Q: What surface does the binder cover? The target is a bacterial cyclic nucleotide-binding domain-containing protein, and these are the starting sequences.

Target: MIRERIFKKGEFIFKEGESSYEMYLILKGRVKITKNNVVLNELKSGDFVGEMGVLDRRPRSATAEAIEDTVVQVLDSETLRKKMEEDPLIGALILTLVKRLRETDRRLVGG

Binder: MSAEERAAAIERALDETEREFRRFRRRARREGERVAASGDPDARRRFFVDFLQGLVRLLERGARRLRRLLQ

A: Its two helices lie across a largely hydrophobic surface with charged edges. The first follows the target helix bearing L93, L97, R100 and L101, then reaches the strand carrying D47 and F48. The second runs from the target's strands, around L25, L27 and L75, toward K83, D87 and L89. All structures and binding outcomes here are computed, not measured.

Q: Does L66→I/R67→M make the binder–target association less stable?

A: Yes, it is predicted to be less stable. Near the end of the binder's second helix, L66 and R67 both rest against target L89, and R67 forms a salt bridge with D87. Methionine cannot keep that charge pair, and isoleucine suits helices less well than leucine. The variant has no reliable modelled pose, and the mutations' effects cannot be separated.

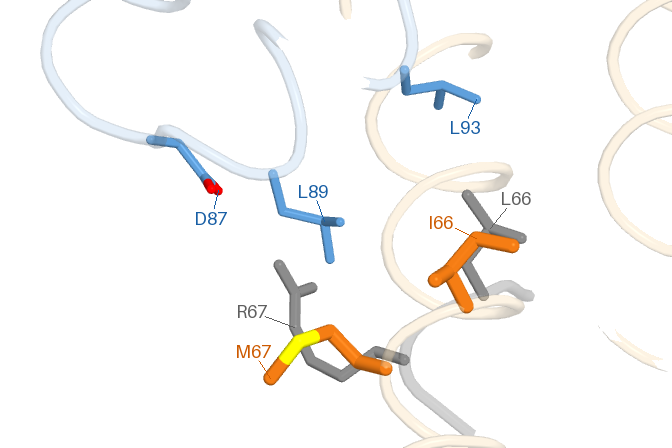
L66→I/R67→M near target D87, L89 and L93, with old side chains gray, new ones orange and target residues blue. Here and below, any dashes link polar atoms that lie close in one sampled model; the text counts only contacts that most of the models share.

Q: If the R44→A variant were built, would it beat the starting design at binding?

A: Most likely yes, by a wide predicted margin. Early in the second helix, R44 pairs with target E4 and touches L27. Alanine gives up the salt bridge but fits against L27 and Q73. The first helix gains contacts too: binder F21 with target L55, R29 with F48, and E33 with G46. Removing bulk may let the whole binder settle better. This becomes the working design.

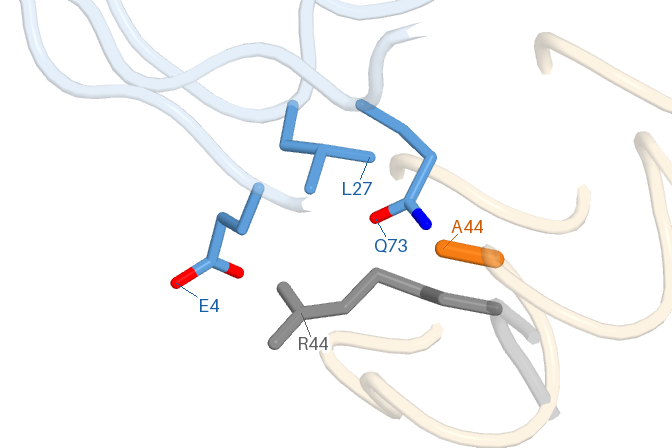
R44→A beside target E4, L27 and Q73.

Q: Is R29→K/E33→N expected to increase affinity?

A: No, a decrease is expected. In the working design's first helix, R29 lies against target F48 and pairs with E51. Lysine trades both for a salt bridge to D47. Asparagine at 33 keeps the G46 contact and removes a negative charge near D47. Losing arginine's contacts may outweigh that relief, though neither mutation is isolated.

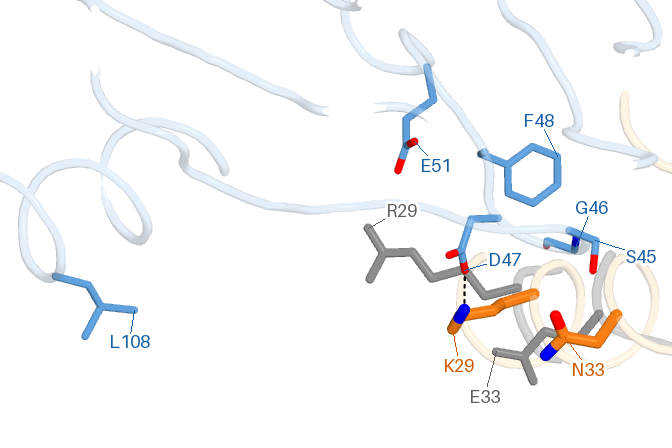
R29→K/E33→N with target G46, D47, F48 and E51.

Q: Does P41→Y make the binder stickier?

A: No, it is modelled as less sticky. P41, at the start of the second helix, makes no consistent target contact, while tyrosine reaches E4 and L27. Those added contacts don't explain the decline. Proline often suits the beginning of a helix, so replacing it may carry a structural cost.

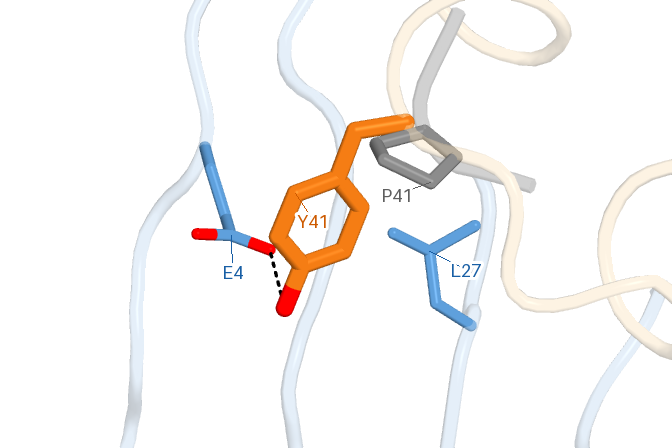
P41→Y beside target E4 and L27.

Q: Would the binder bind better or worse after E33→L?

A: Worse, according to the prediction. Leucine still touches target G46 and removes the likely repulsion from D47, but offers that acid no partner. Elsewhere, binder A44 loses target L27 and binder F48 loses M23. Simply removing the charge at 33 seems insufficient.

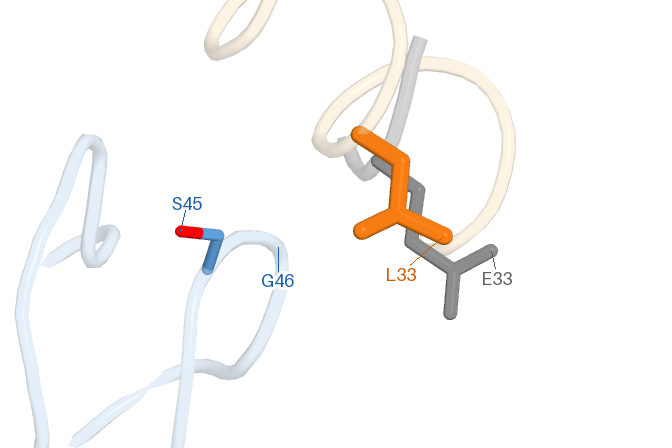
E33→L beside target S45 and G46.

Q: Does A28→V destabilize the association?

A: Yes, the computed association is much less stable. A28, in the first helix, sits against the ring of target F48. With valine, no dependable pose emerges. Branching next to the backbone could crowd this spot or strain the helix, but that is only an inference.

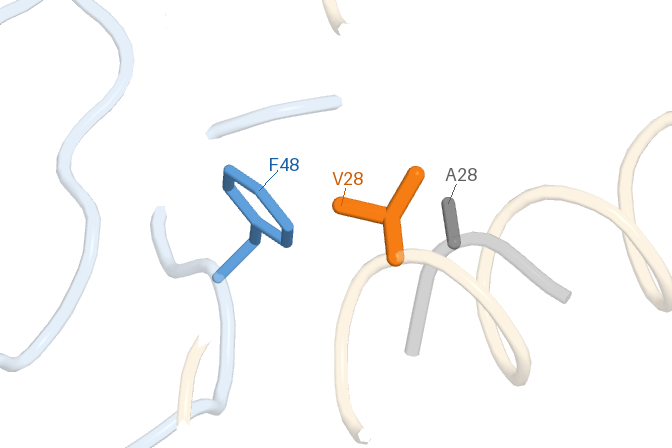
A28→V beside target F48.

Q: Would an E11→L variant outdo the working design?

A: Probably not; it is predicted to fall far short. E11, early in the first helix, joins binder D15 and E18 in an acidic cluster around target R100. Leucine cannot form the salt bridge and only grazes that arginine. Distant contacts go too, including binder A28 with target F48 and A44 with L27, suggesting that this charge pair helps position the whole binder.

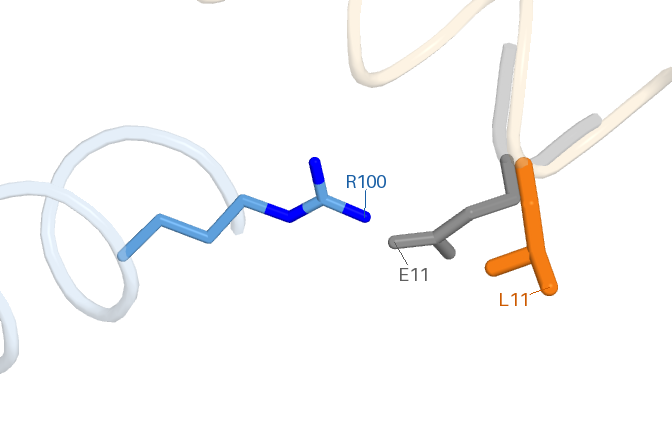
E11→L beside target R100.

Q: Should we expect higher affinity from L59→I/G62→N?

A: No, a large drop is expected. L59, midway along the second helix, nestles among target I90, L93 and I94. Isoleucine keeps I90 and I94 but loses L93, which asparagine at 62 only brushes, as glycine did. Binder T17 also loses L93, while L66 gains it. The hydrophobic fit appears rearranged, and either mutation could be responsible.

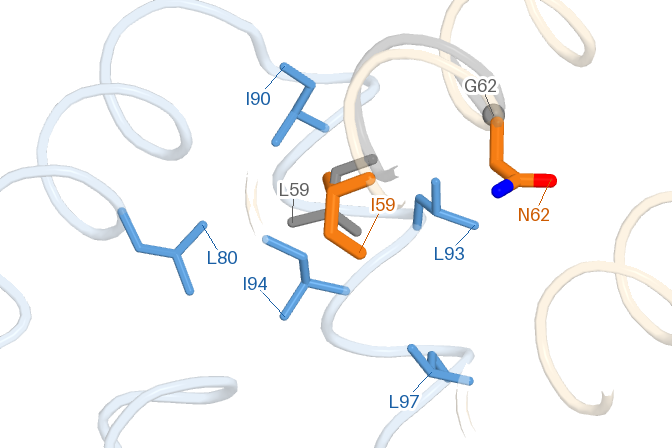
L59→I/G62→N with target I90, L93 and I94.

Q: Is the binder stickier with A44→F?

A: No, it is predicted to be far less sticky. Alanine fits against target L27 and Q73, whereas phenylalanine leaves the model without a trustworthy pose. Since arginine also does much worse than alanine here, the likely lesson is that this site has little room, even for a hydrophobic group.

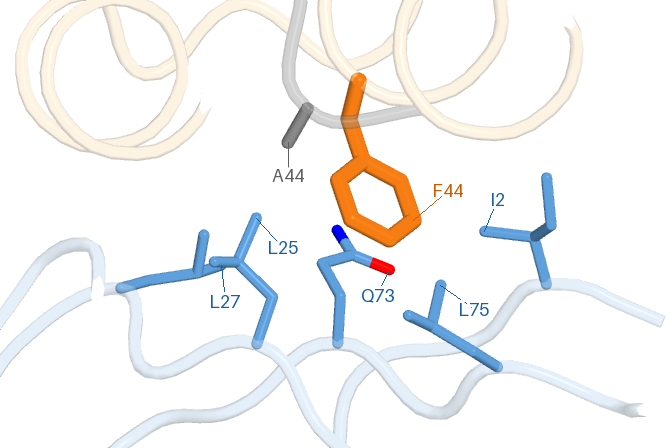
A44→F near target L25, L27 and Q73.

Q: Better or worse after A28→F?

A: Worse, in the model. Two phenylalanines might stack, but the new ring hardly meets target F48, which alanine contacts well. Binder R29 also loses that ring and ends up near the like-charged target K44. Alanine seems to fit best, although size cannot be the whole story, since the smaller valine costs more than phenylalanine.

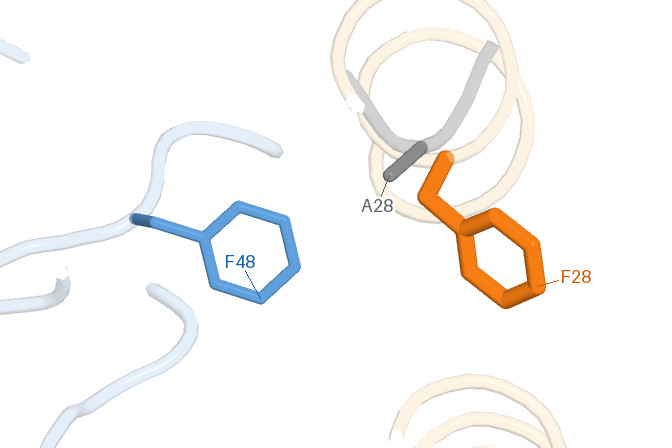
A28→F beside target F48.

Q: Does R25→K make the complex less stable?

A: Yes, much less stable by prediction. Both side chains reach from the first helix to form a salt bridge with target E51, so charge alone doesn't account for it. With lysine, binder R29 loses target F48, A44 loses L27 and F51 loses L75. Arginine's longer reach and broad, flat tip may hold the binder in a way lysine cannot.

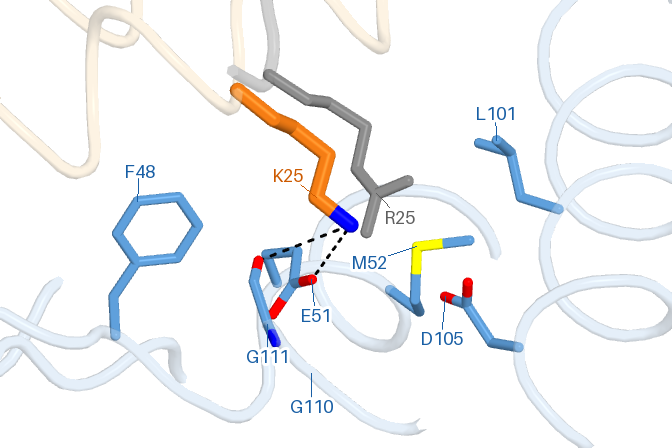
R25→K with target F48, E51, M52 and L101.

Q: If built, would L52→W bind more tightly than the working design?

A: Most likely yes, the prediction says. In the second helix, L52 contacts only target T79. Tryptophan spreads across M23, L75, D76, S77, T79 and L80, and hydrogen-bonds to the backbone of D76. Its large ring, with an NH donor, seems suited to this partly hydrophobic, partly polar hollow. Some neighboring contacts go, including binder F48 with target M23 and L25, but the balance is favorable. W52 joins A44 in the working design.

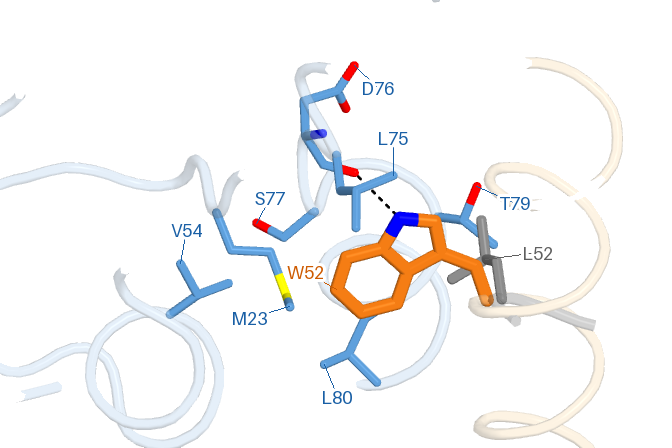
L52→W among target M23, L75, D76, S77, T79 and L80.

Q: On this background, is P41→Y expected to increase affinity?

A: No, a large decrease is expected. Tyrosine reaches target E4 and V71, where proline has no lasting contact. Meanwhile, binder F21 loses target I94 and L97, and R25 loses L101. The gain at the edge may shift the binder away from more valuable central packing.

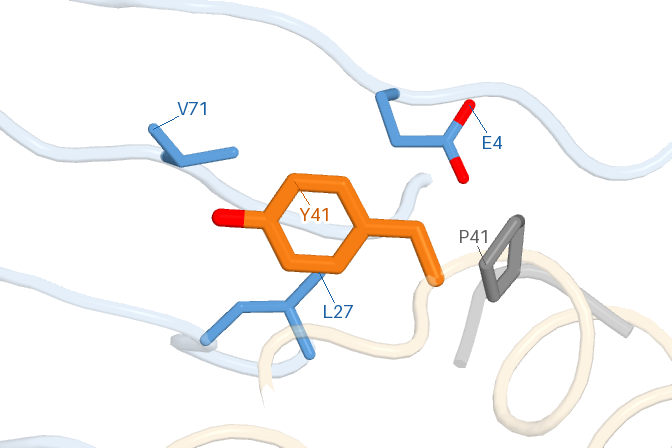
P41→Y near target E4, L27 and V71.

Q: Does L59→F make it stickier?

A: No, it comes out less sticky in the model. Phenylalanine keeps target L93 and I94 but exchanges I90 for L97. Binder F21 loses I94 and L97, and R25 loses L101. The larger ring may compete with F21 for the same surface, which leucine leaves room to share.

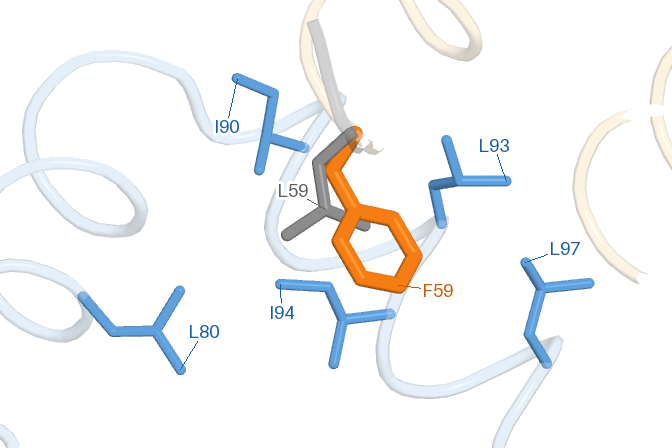
L59→F among target I90, L93, I94 and L97.

Q: Would binding be better or worse after E33→K/P41→Y?

A: Better, as predicted. Lysine keeps the contact with target G46 and turns a like-charge encounter with D47 into a salt bridge. Tyrosine lies against E4. Because P41→Y alone does much worse on the same background, the comparison points to lysine as what turns the result around. E33→K is not assessed alone, however, so whether tyrosine helps in its company is unknown. Both enter the working design.

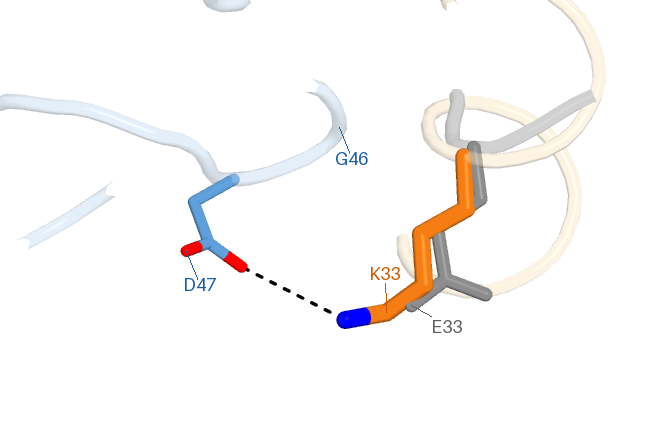
E33→K beside target G46 and D47.

Q: Does R45→F/L55→I weaken the association?

A: Yes, the modelled association is far weaker. Both positions are in the second helix. Phenylalanine at 45 touches target I2, as arginine does. Binder L55 skims target L55 and L80, and isoleucine skims only L80. Neither gains a partner, while binder F48 loses I2 and W52 loses T79. Disturbed packing around those aromatics is plausible, but cannot be assigned to one mutation.

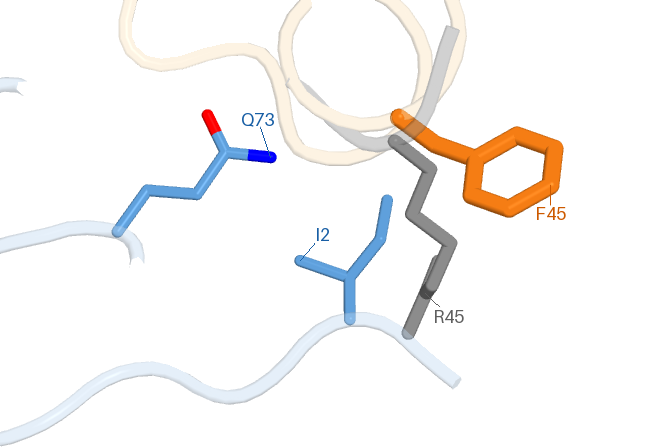
R45→F beside target I2 and Q73.

Q: Would a binder carrying L55→E beat the working design?

A: Probably not; it is predicted to fall short. Like leucine, glutamate only lightly touches target L55 and L80, but it brings a charge into hydrophobic surroundings. Binder R22 and R29 gain salt bridges with target D105 and E51, yet F21 loses I94 and L97, and R25 loses L101. The new charge pairs apparently don't repay the lost packing.

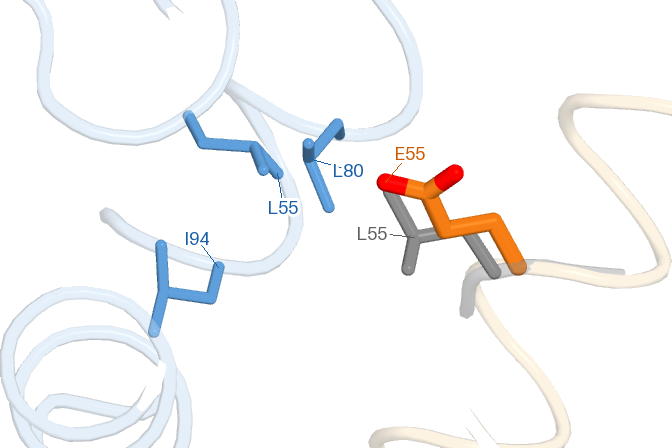
L55→E near target L55, L80 and I94.

Q: Which design is best overall?

A: The one carrying E33→K/P41→Y/R44→A/L52→W. It is predicted to bind far better than the start, and its modelled interface is confident.

Final binder: MSAEERAAAIERALDETEREFRRFRRRARREGKRVAASGDYDAARRFFVDFWQGLVRLLERGARRLRRLLQ

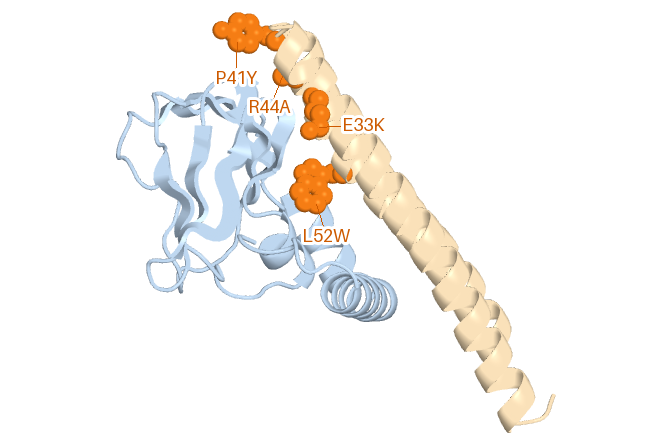
The final complex, with the target pale blue, the binder pale orange and the side chains that differ from the start as orange spheres.

Q: What does this target want from a binder?

A: The predictions favor a closely fitted hydrophobic center. Binder F21 and L59 share the target surface from I90 to L101, while F47, F48 and F51 cover the strands around L75. Position 52 rewards tryptophan, which spans a broad patch and hydrogen-bonds to the D76 backbone. Positions 28 and 44 favor alanine, against target F48 and beside Q73 respectively.

Around that center, they favor matched charges: acids at binder 11, 15 and 18 for target R100, arginine at 25 for E51, and lysine at 33 for D47, though the evidence for that lysine comes only alongside Y41. Binder E60 and R67 also keep their pairings with target K83 and D87.

They disfavor larger side chains at 28 and 44, an aromatic at 59, an acid at 55, leucine at 11 or 33, lysine at 25, and tyrosine at 41 on its own. Above all, they warn against adding an edge contact at the expense of the central packing.